The target was a putative bacterial pterin-4-alpha-carbinolamine dehydratase.

Target sequence: MTAQELAQQHCTPQKGAHKRLSGETLAKHLLTVPGWIEADNHIAKDFQFTDYEQVVGFVNQVAALATAEDHHPDIMFGFNRVRIVFTTHSVRGVSMNDLICAARIEAMRSA

Starting nanobody, numbered sequentially along the chain: QVQLQESGGGLVQAGGSLRLSCAASGTIRRILEMGWYRQAPGKERELVAGITSKGVAAYADSVKGRFTISRDNAKNTVYLQMNSLKPEDTAVYYCAVTAIAVGSGGWMDDYWGQGTQVTVSS

Predicted starting complex, target first:
């Protein structure tokens, strides 16, 4: 499944351990969204910008996406960098929702 | 600062093998993920293979079973062993690394190599 195909999907309720991604399955999906890494049952990427106005704009775009998908990351940001962190609490790890949102964020930056 | 140096590309006949290397150098605090991407003329860059810091490898379907990714953490180097090469594998191959540089404040960045040409003749 390509990043473009992932970005066209929408988040859905993830219930049960069988929805958790791990091992080669998770690693393969992460290859489609370069720069996103897995750590501690979360996926994360750092983004760099030239100024704080671009940072705030990006953060607001991500917040709007999260609201629309009802799937919310942790966001940390400073003067010229943003860290976006996703996890799915109901599966205690990474689910397809995390990857869909990662792919949607990548698509936002390409547009 | 992190710099990537790719090597091992070239011209090979179909069915042959090549081994690509990519060494990361500079002021590196930690290397997280390493991988290979490729771009054929007129096409978008596509993933080929990636390997996590824990050594978990993943492959694009088009190369699975023929290519093997590995990494040497002591040398900050990632390898791509390419066997049973086909003309459709012809592309510029790019090394990519996600790393934390010394002085980055703990932030991750993506680094890309300049690319190395792989040409597979029929």
């Amino acid at each position: 499944m390509t990043a473009q195909e992932l970005a066209q999907q929408h988040c859905t309720p993830q219930k049960g351990a069988h929805k958790r991604l791990s091992g080669e399955t998770l690693a393969k999906h992460l290859l489609t969204v370069p720069g996103w890494i897995e750590a501690d049952n979360h996926i994360a990427k750092d983004f760099q910008f030239t100024d704080y106005e671009q940072v705030v704009g990006f953060v607001n775009q991500v917040a709007a996406l999260a609201t629309a998908e009802d799937h919310h990351p942790d966001i940390m940001f400073g003067f010229n960098r943003v860290r976006i962190v996703f996890t799915t609490h109901s599966v205690r790890g990474v689910s397809m929702n995390d990857l869909i949102c990662a792919a949607r964020i990548e698509a936002m930056r390409s547009a | 600062q992190v710099q990537l140096q790719e090597s091992g590309g070239g011209l090979v006949q179909a069915g042959g093998s090549l081994r690509l290397s990519c060494a990361a150098s500079g002021t590196i605090r930690r290397i997280l993920e390493m991988g290979w991407y490729r771009q054929a003329p007129g096409k978008e860059r596509e993933l080929v293979a990636g390997i996590t810091s824990k050594g978990v490898a993943a492959y694009a379907d088009s190369v699975k079973g023929r290519f093997t990714i590995s990494r040497d953490n002591a040398k900050n180097t990632v390898y791509l062993q390419m066997n049973s090469l086909k003309p459709e594998d012809t592309a510029v191959y790019y090394c990519a690394v996600t790393a934390i540089a010394v002085g980055s404040g703990g932030w991750m960045d993506d680094y890309w190599g300049q690319g190395t040409q792989v040409t597979v003749s029929s």

All structures and effects described here are a structural model's predictions, plausible but never checked by measurement.

The first round put tyrosine in place of Met108 in the binder's CDR3, and computed binding went down. Methionine had rested against the target's Ile37, Ala44, Lys45 and Asp46, with a backbone hydrogen bond to Asp46. The variant could not be placed reliably, perhaps because tyrosine pushed a polar hydroxyl into a site suited to a nonpolar side chain.

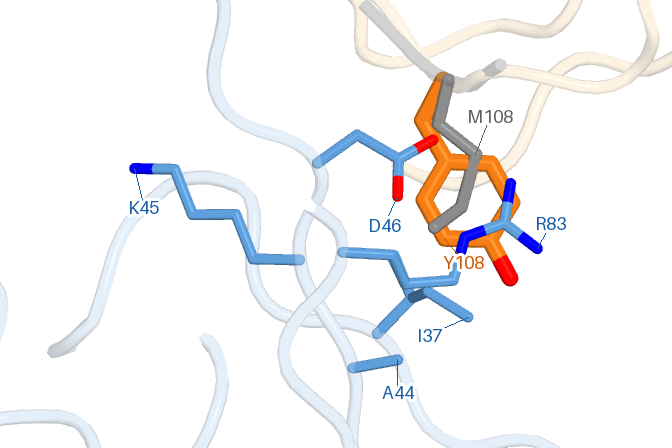
Tyrosine in place of Met108 near the target's Ile37, Ala44, Lys45 and Asp46, with the old side chain gray, the new one orange and target residues blue. These views use one predicted model apiece and draw its polar contacts as dashes; some don't hold up in repeat predictions, and the text doesn't count them.

With histidine in place of Tyr59 in CDR2, computed binding held level. Tyrosine had only grazed the target's Lys28 and Leu31, and histidine made no lasting contact, so there was probably little to lose.

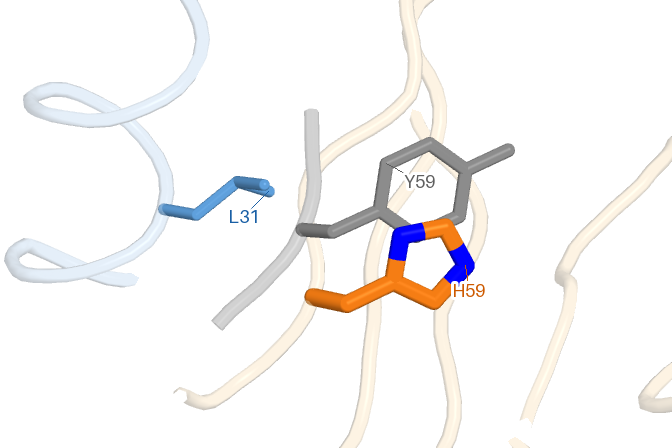
Histidine in place of Tyr59, with the target's Leu31.

Aspartate in place of Thr98 in CDR3 lowered computed binding. Threonine had leaned on the target's Ile37, whereas the variant had no dependable binding mode. Burying a carboxylate against a hydrocarbon side chain means stripping away its water, a likely cause of the loss.

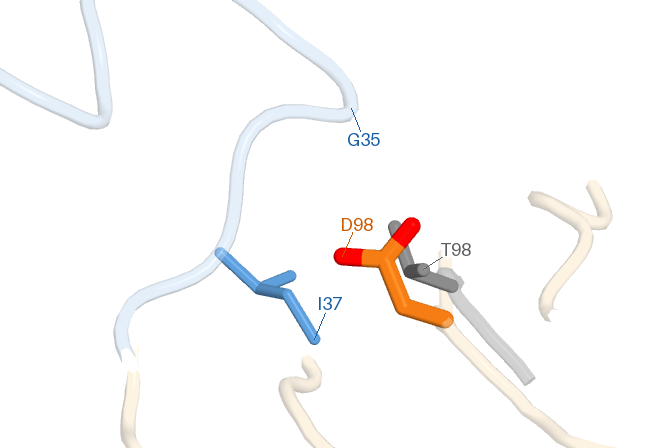
Aspartate in place of Thr98, with the target's Gly35 and Ile37.

Next came methionine in place of Ala58 in CDR2, and computed binding fell. The alanine had fitted against Ala27, Lys28 and Leu31 on a target helix. With methionine the model settled on no clear complex, suggesting too little room for a long side chain.

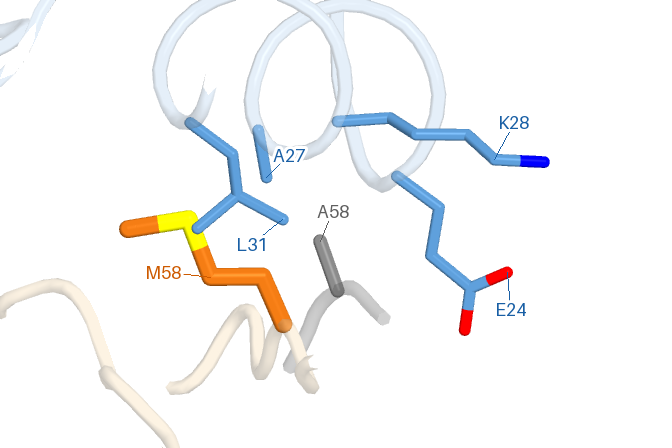
Methionine in place of Ala58, with the target's Glu24, Ala27, Lys28 and Leu31.

Arginine in place of the binder's Met108 sent computed binding down. Methionine's fit against the target's Ile37 and the strand from Ala44 to Asp46 gave way to an uncertain arrangement. Although Asp46 offered an opposite charge, a polar tip seemed unwelcome here, as it had with tyrosine.

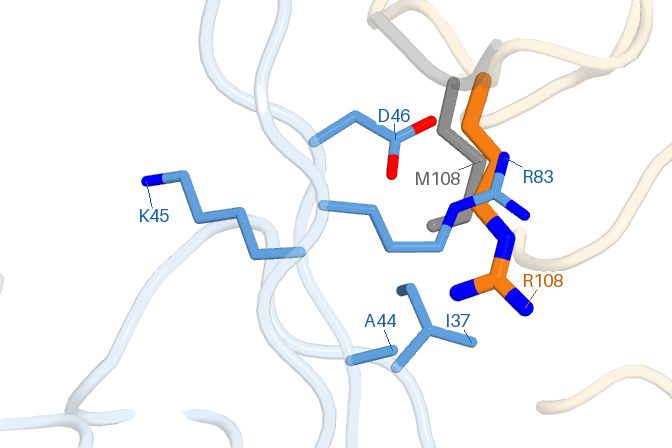
Arginine in place of Met108, with the target's Ile37, Ala44, Lys45 and Asp46.

When asparagine went in place of Asp109 in CDR3, computed binding went up. Aspartate had formed a salt bridge with the target's Arg81, while asparagine only brushed Arg81 and Gln48. These contacts did not explain the gain, though a neutral amide may cost less to draw out of water. The substitution entered the working design.

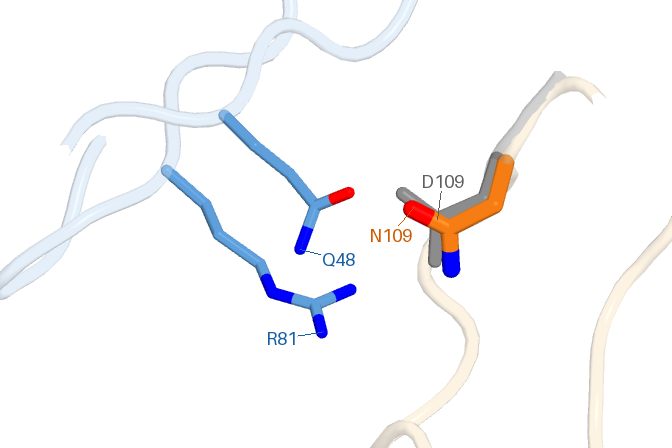
Asparagine in place of Asp109, with the target's Gln48 and Arg81.

Threonine in place of Leu32 in CDR1 brought a drop in computed binding. Leucine had lain against the target's Ile37, and without it the binder's position became uncertain. The shorter, more polar threonine presumably covered that hydrophobic side chain less well.

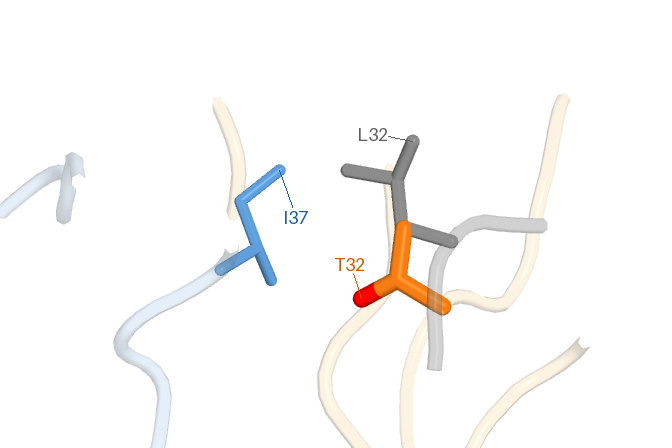
Threonine in place of Leu32, with the target's Ile37.

With isoleucine in place of Ala57 in CDR2, computed binding rose sharply. Both residues merely skimmed the target's Glu24, and the new contacts lay elsewhere. The binder's Glu33 now met the target's Leu31 and hydrogen-bonded to the backbone of Gly35, while the binder's Thr52 reached the target's Ala27. Isoleucine, whose branched side chain favors extended backbones, may have helped indirectly by seating the loop. It stayed in the working design.

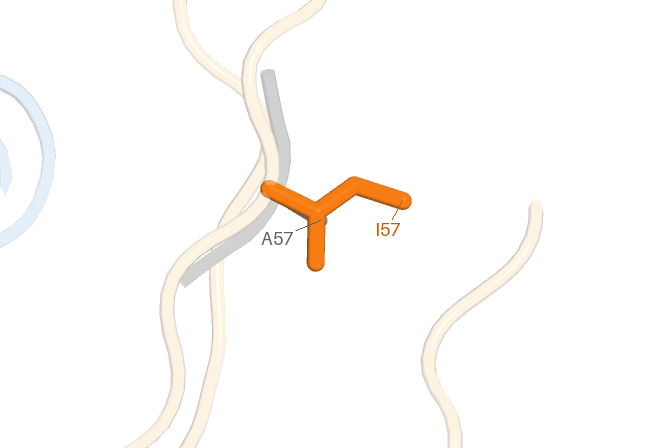
Isoleucine in place of Ala57, with no target residue near enough to draw.

Isoleucine in place of Val102 in CDR3 left computed binding about where it was. Neither residue held a persistent contact with the target, so the added carbon apparently had nothing to act on.

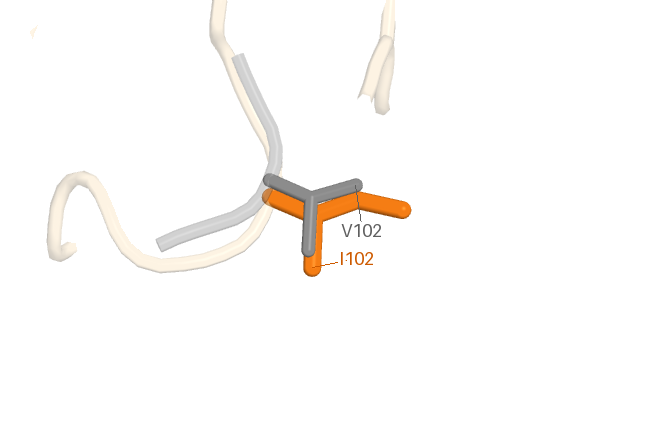
Isoleucine in place of Val102, with no target residue in drawing range.

Glutamine in place of Glu33 in CDR1 made little difference to computed binding. It kept glutamate's contacts with the target's Leu31 and Ile37, and the hydrogen bond moved from the backbone of Gly35 to that of Trp36. A salt bridge between the binder's Lys54 and the target's Glu38 also disappeared. Shape and hydrogen bonding seemed to matter more than charge at position 33.

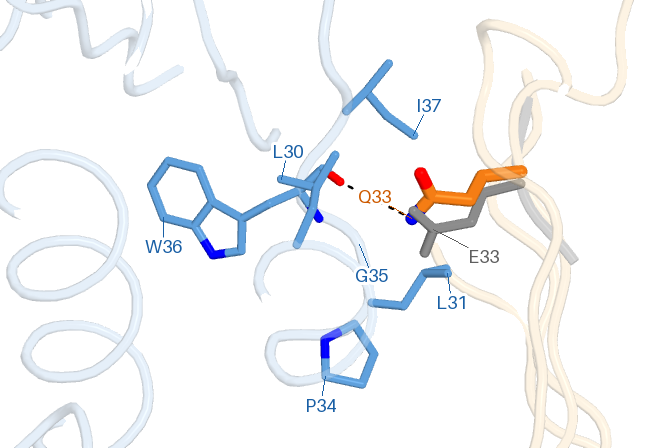
Glutamine in place of Glu33, with the target's Leu31, Gly35, Trp36 and Ile37.

The following round placed isoleucine in place of Gly50 in CDR2, and computed binding fell steeply. Glycine had scarcely reached the target's Leu31, whereas isoleucine pressed against it. The binder's Val56 and Met108 gained contacts with the target's Gly23 and Ala44, respectively. However, the binder's Leu32 came off the target's Ile37, and its Glu33 lost both Leu31 and the hydrogen bond to Gly35. The added bulk probably wedged CDR1 away from the target.

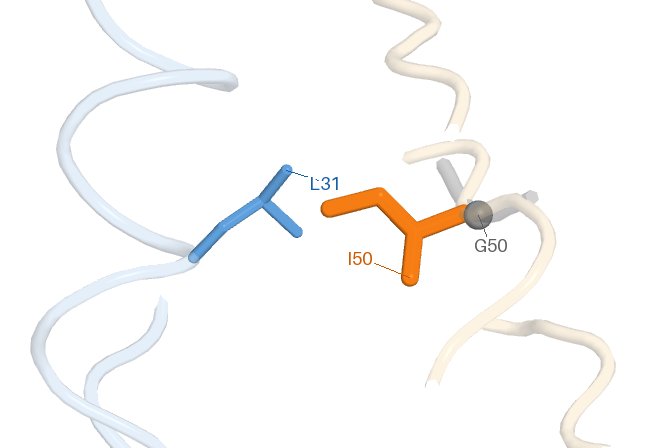
Isoleucine in place of Gly50 beside the target's Leu31, with the old binder laid onto the new pose.

Computed binding was essentially unchanged with threonine in place of Val56 in CDR2. The two side chains have nearly the same shape, and both rested on the target's Ala27, where a hydroxyl appeared to be tolerated.

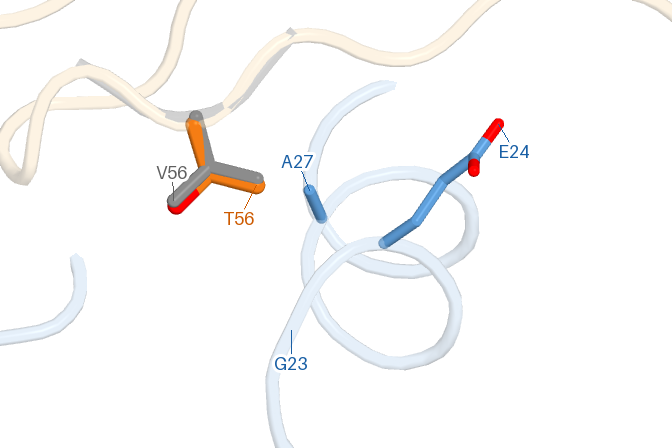
Threonine in place of Val56, with the target's Gly23, Glu24 and Ala27.

Leucine in place of Asp110 in CDR3 raised computed binding. Aspartate had made a salt bridge with the target's Lys45, and leucine instead lay against Pro34 in a target loop. Covering the nonpolar proline ring was plausibly worth more than an ion pair competing with water. The working design took on this substitution alongside Asn109 and Ile57.

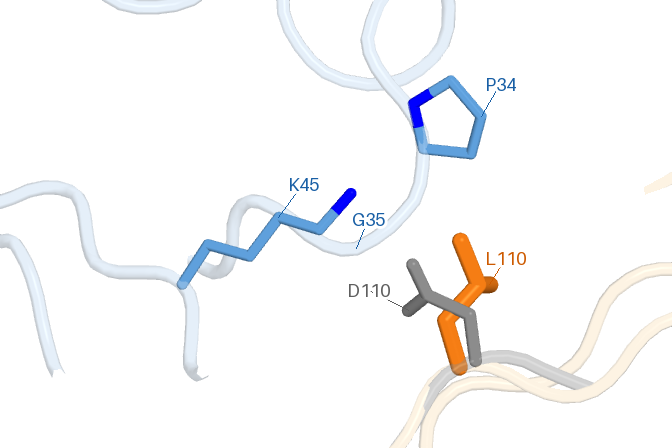
Leucine in place of Asp110, with the target's Pro34, Gly35 and Lys45.

For phenylalanine in place of Ser53 in CDR2, computed binding came out much the same. Serine's hydrogen bond to the backbone of the target's Glu38 was exchanged for ring contacts with Ile37 and Ala39, and the binder's Glu33 lost its bond to the target's Gly35. The hydrophobic gain and polar losses may have canceled.

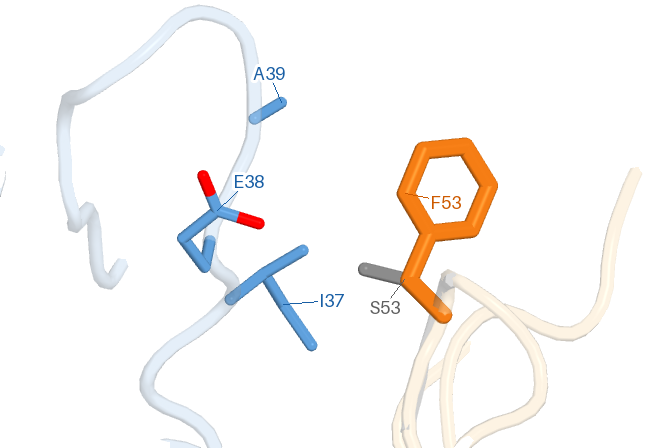
Phenylalanine in place of Ser53, with the target's Ile37, Glu38 and Ala39.

Serine in place of the binder's Asn109 had no clear effect on computed binding. In the working design, asparagine by then lay against the target's Gln48 and hydrogen-bonded to it, while serine hardly reached it. This suggested that the earlier gain owed more to removing aspartate's charge than to any bond made by asparagine.

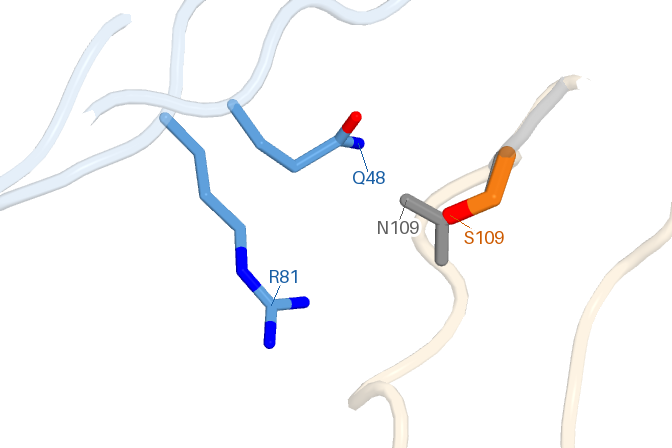
Serine in place of Asn109, with the target's Gln48 and Arg81.

With isoleucine in place of the binder's Val56, computed binding stayed flat. The larger side chain retained the target's Ala27 and added Gly23, and the binder's framework residue Glu44 touched and hydrogen-bonded to the target's Gln4. These additions were probably too peripheral to matter.

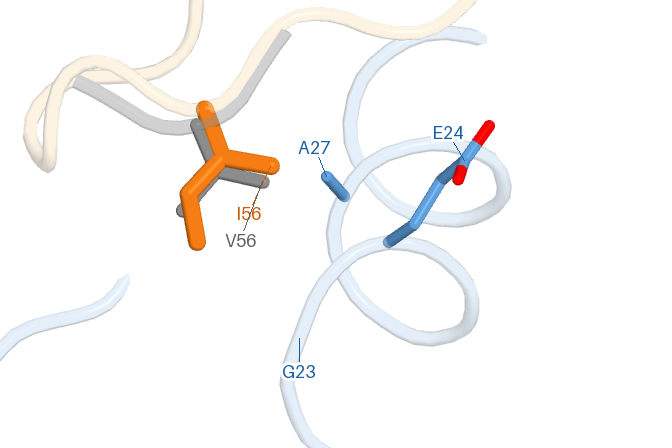
Isoleucine in place of Val56, with the target's Gly23, Glu24 and Ala27.

Asparagine in place of the binder's Val56 also left computed binding steady. Its contact shifted from the target's Ala27 to Gly23. In the framework, the binder's Glu44 met the target's Gln4, while its Tyr37 stopped packing against Leu31. Position 56 thus accepted polar and nonpolar residues alike, as might be expected at an interface's edge.

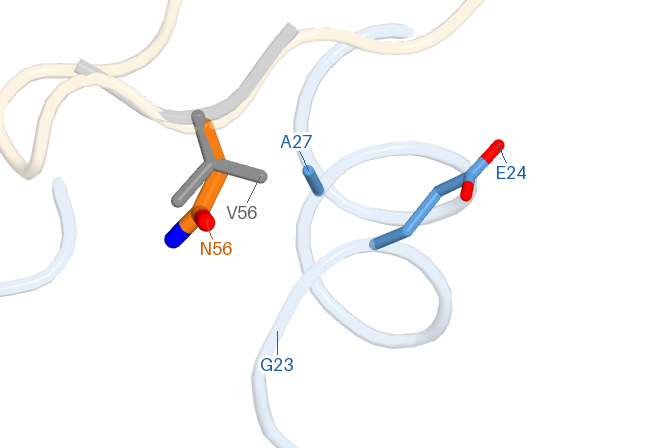
Asparagine in place of Val56, with the target's Gly23, Glu24 and Ala27.

Phenylalanine in place of the binder's Met108 kept computed binding roughly even. It preserved methionine's contacts with the target's Ile37, Lys45 and Asp46 and the backbone hydrogen bonds to Asp46 and Gln48, and it added Ala44. An aromatic ring could therefore fit, pointing to the hydroxyl as tyrosine's likely problem, although tyrosine had been tried in an earlier working design.

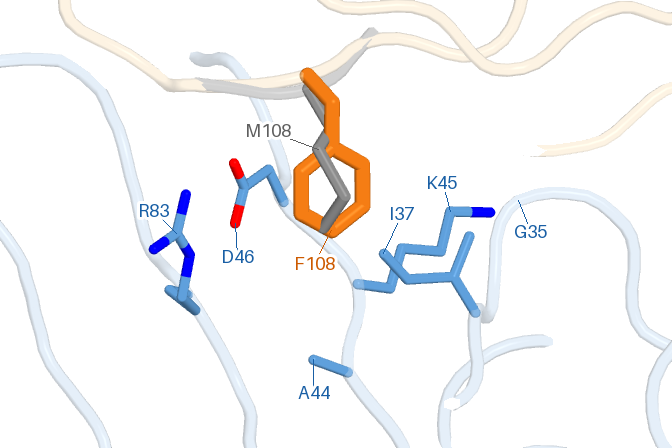
Phenylalanine in place of Met108, with the target's Ile37, Ala44, Lys45 and Asp46.

The best design overall carried isoleucine in place of Ala57, asparagine in place of Asp109 and leucine in place of Asp110. Its computed binding was far above that of the starting nanobody, and its interface was modeled with confidence.

Final sequence: QVQLQESGGGLVQAGGSLRLSCAASGTIRRILEMGWYRQAPGKERELVAGITSKGVIAYADSVKGRFTISRDNAKNTVYLQMNSLKPEDTAVYYCAVTAIAVGSGGWMNLYWGQGTQVTVSS

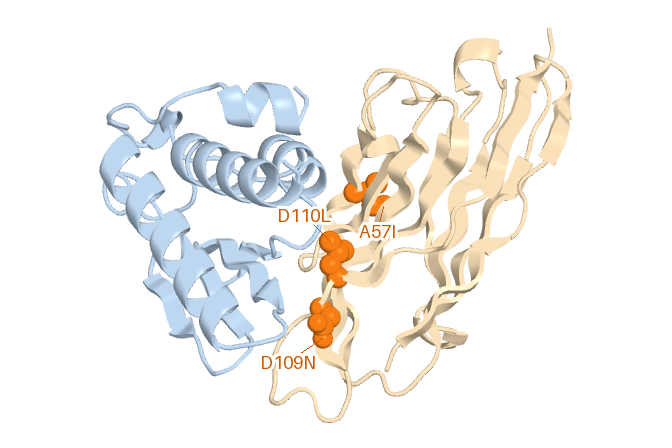
The final complex, with the target pale blue, the binder pale orange and the side chains that differ from the start as orange spheres.

The predictions favored a binder that closely covered the target's Leu31, Pro34 and Ile37. Around Ile37, they preferred the binder's Leu32, Thr98 and a large nonpolar residue at 108, either methionine or phenylalanine. Glutamate or glutamine served at binder position 33. The binder's Tyr37 and Leu47 covered the target's Leu31, and its Tyr37, Leu110 and Trp112 covered Pro34. Against the target helix, the model favored keeping the binder's Gly50 and Ala58 small, with isoleucine at 57 as an apparent indirect support.

The binder's Trp107 lay across the target's Asp46, Met76, Arg81, Val82 and Arg83, flanked by backbone hydrogen bonds from binder residues 106 and 108. The binder's Asp61 and Lys64 paired with the target's Lys28 and Glu24. Neither this tryptophan nor these salt bridges was tested by substitution. At binder positions 109 and 110, uncharged residues were predicted to do better than salt-bridging aspartates, while 53, 56, 59 and 102 tolerated the changes tried. The predictions argued against bulk at 50 or 58, a shorter polar residue at 32, a negative charge at 98 and a polar tip at 108.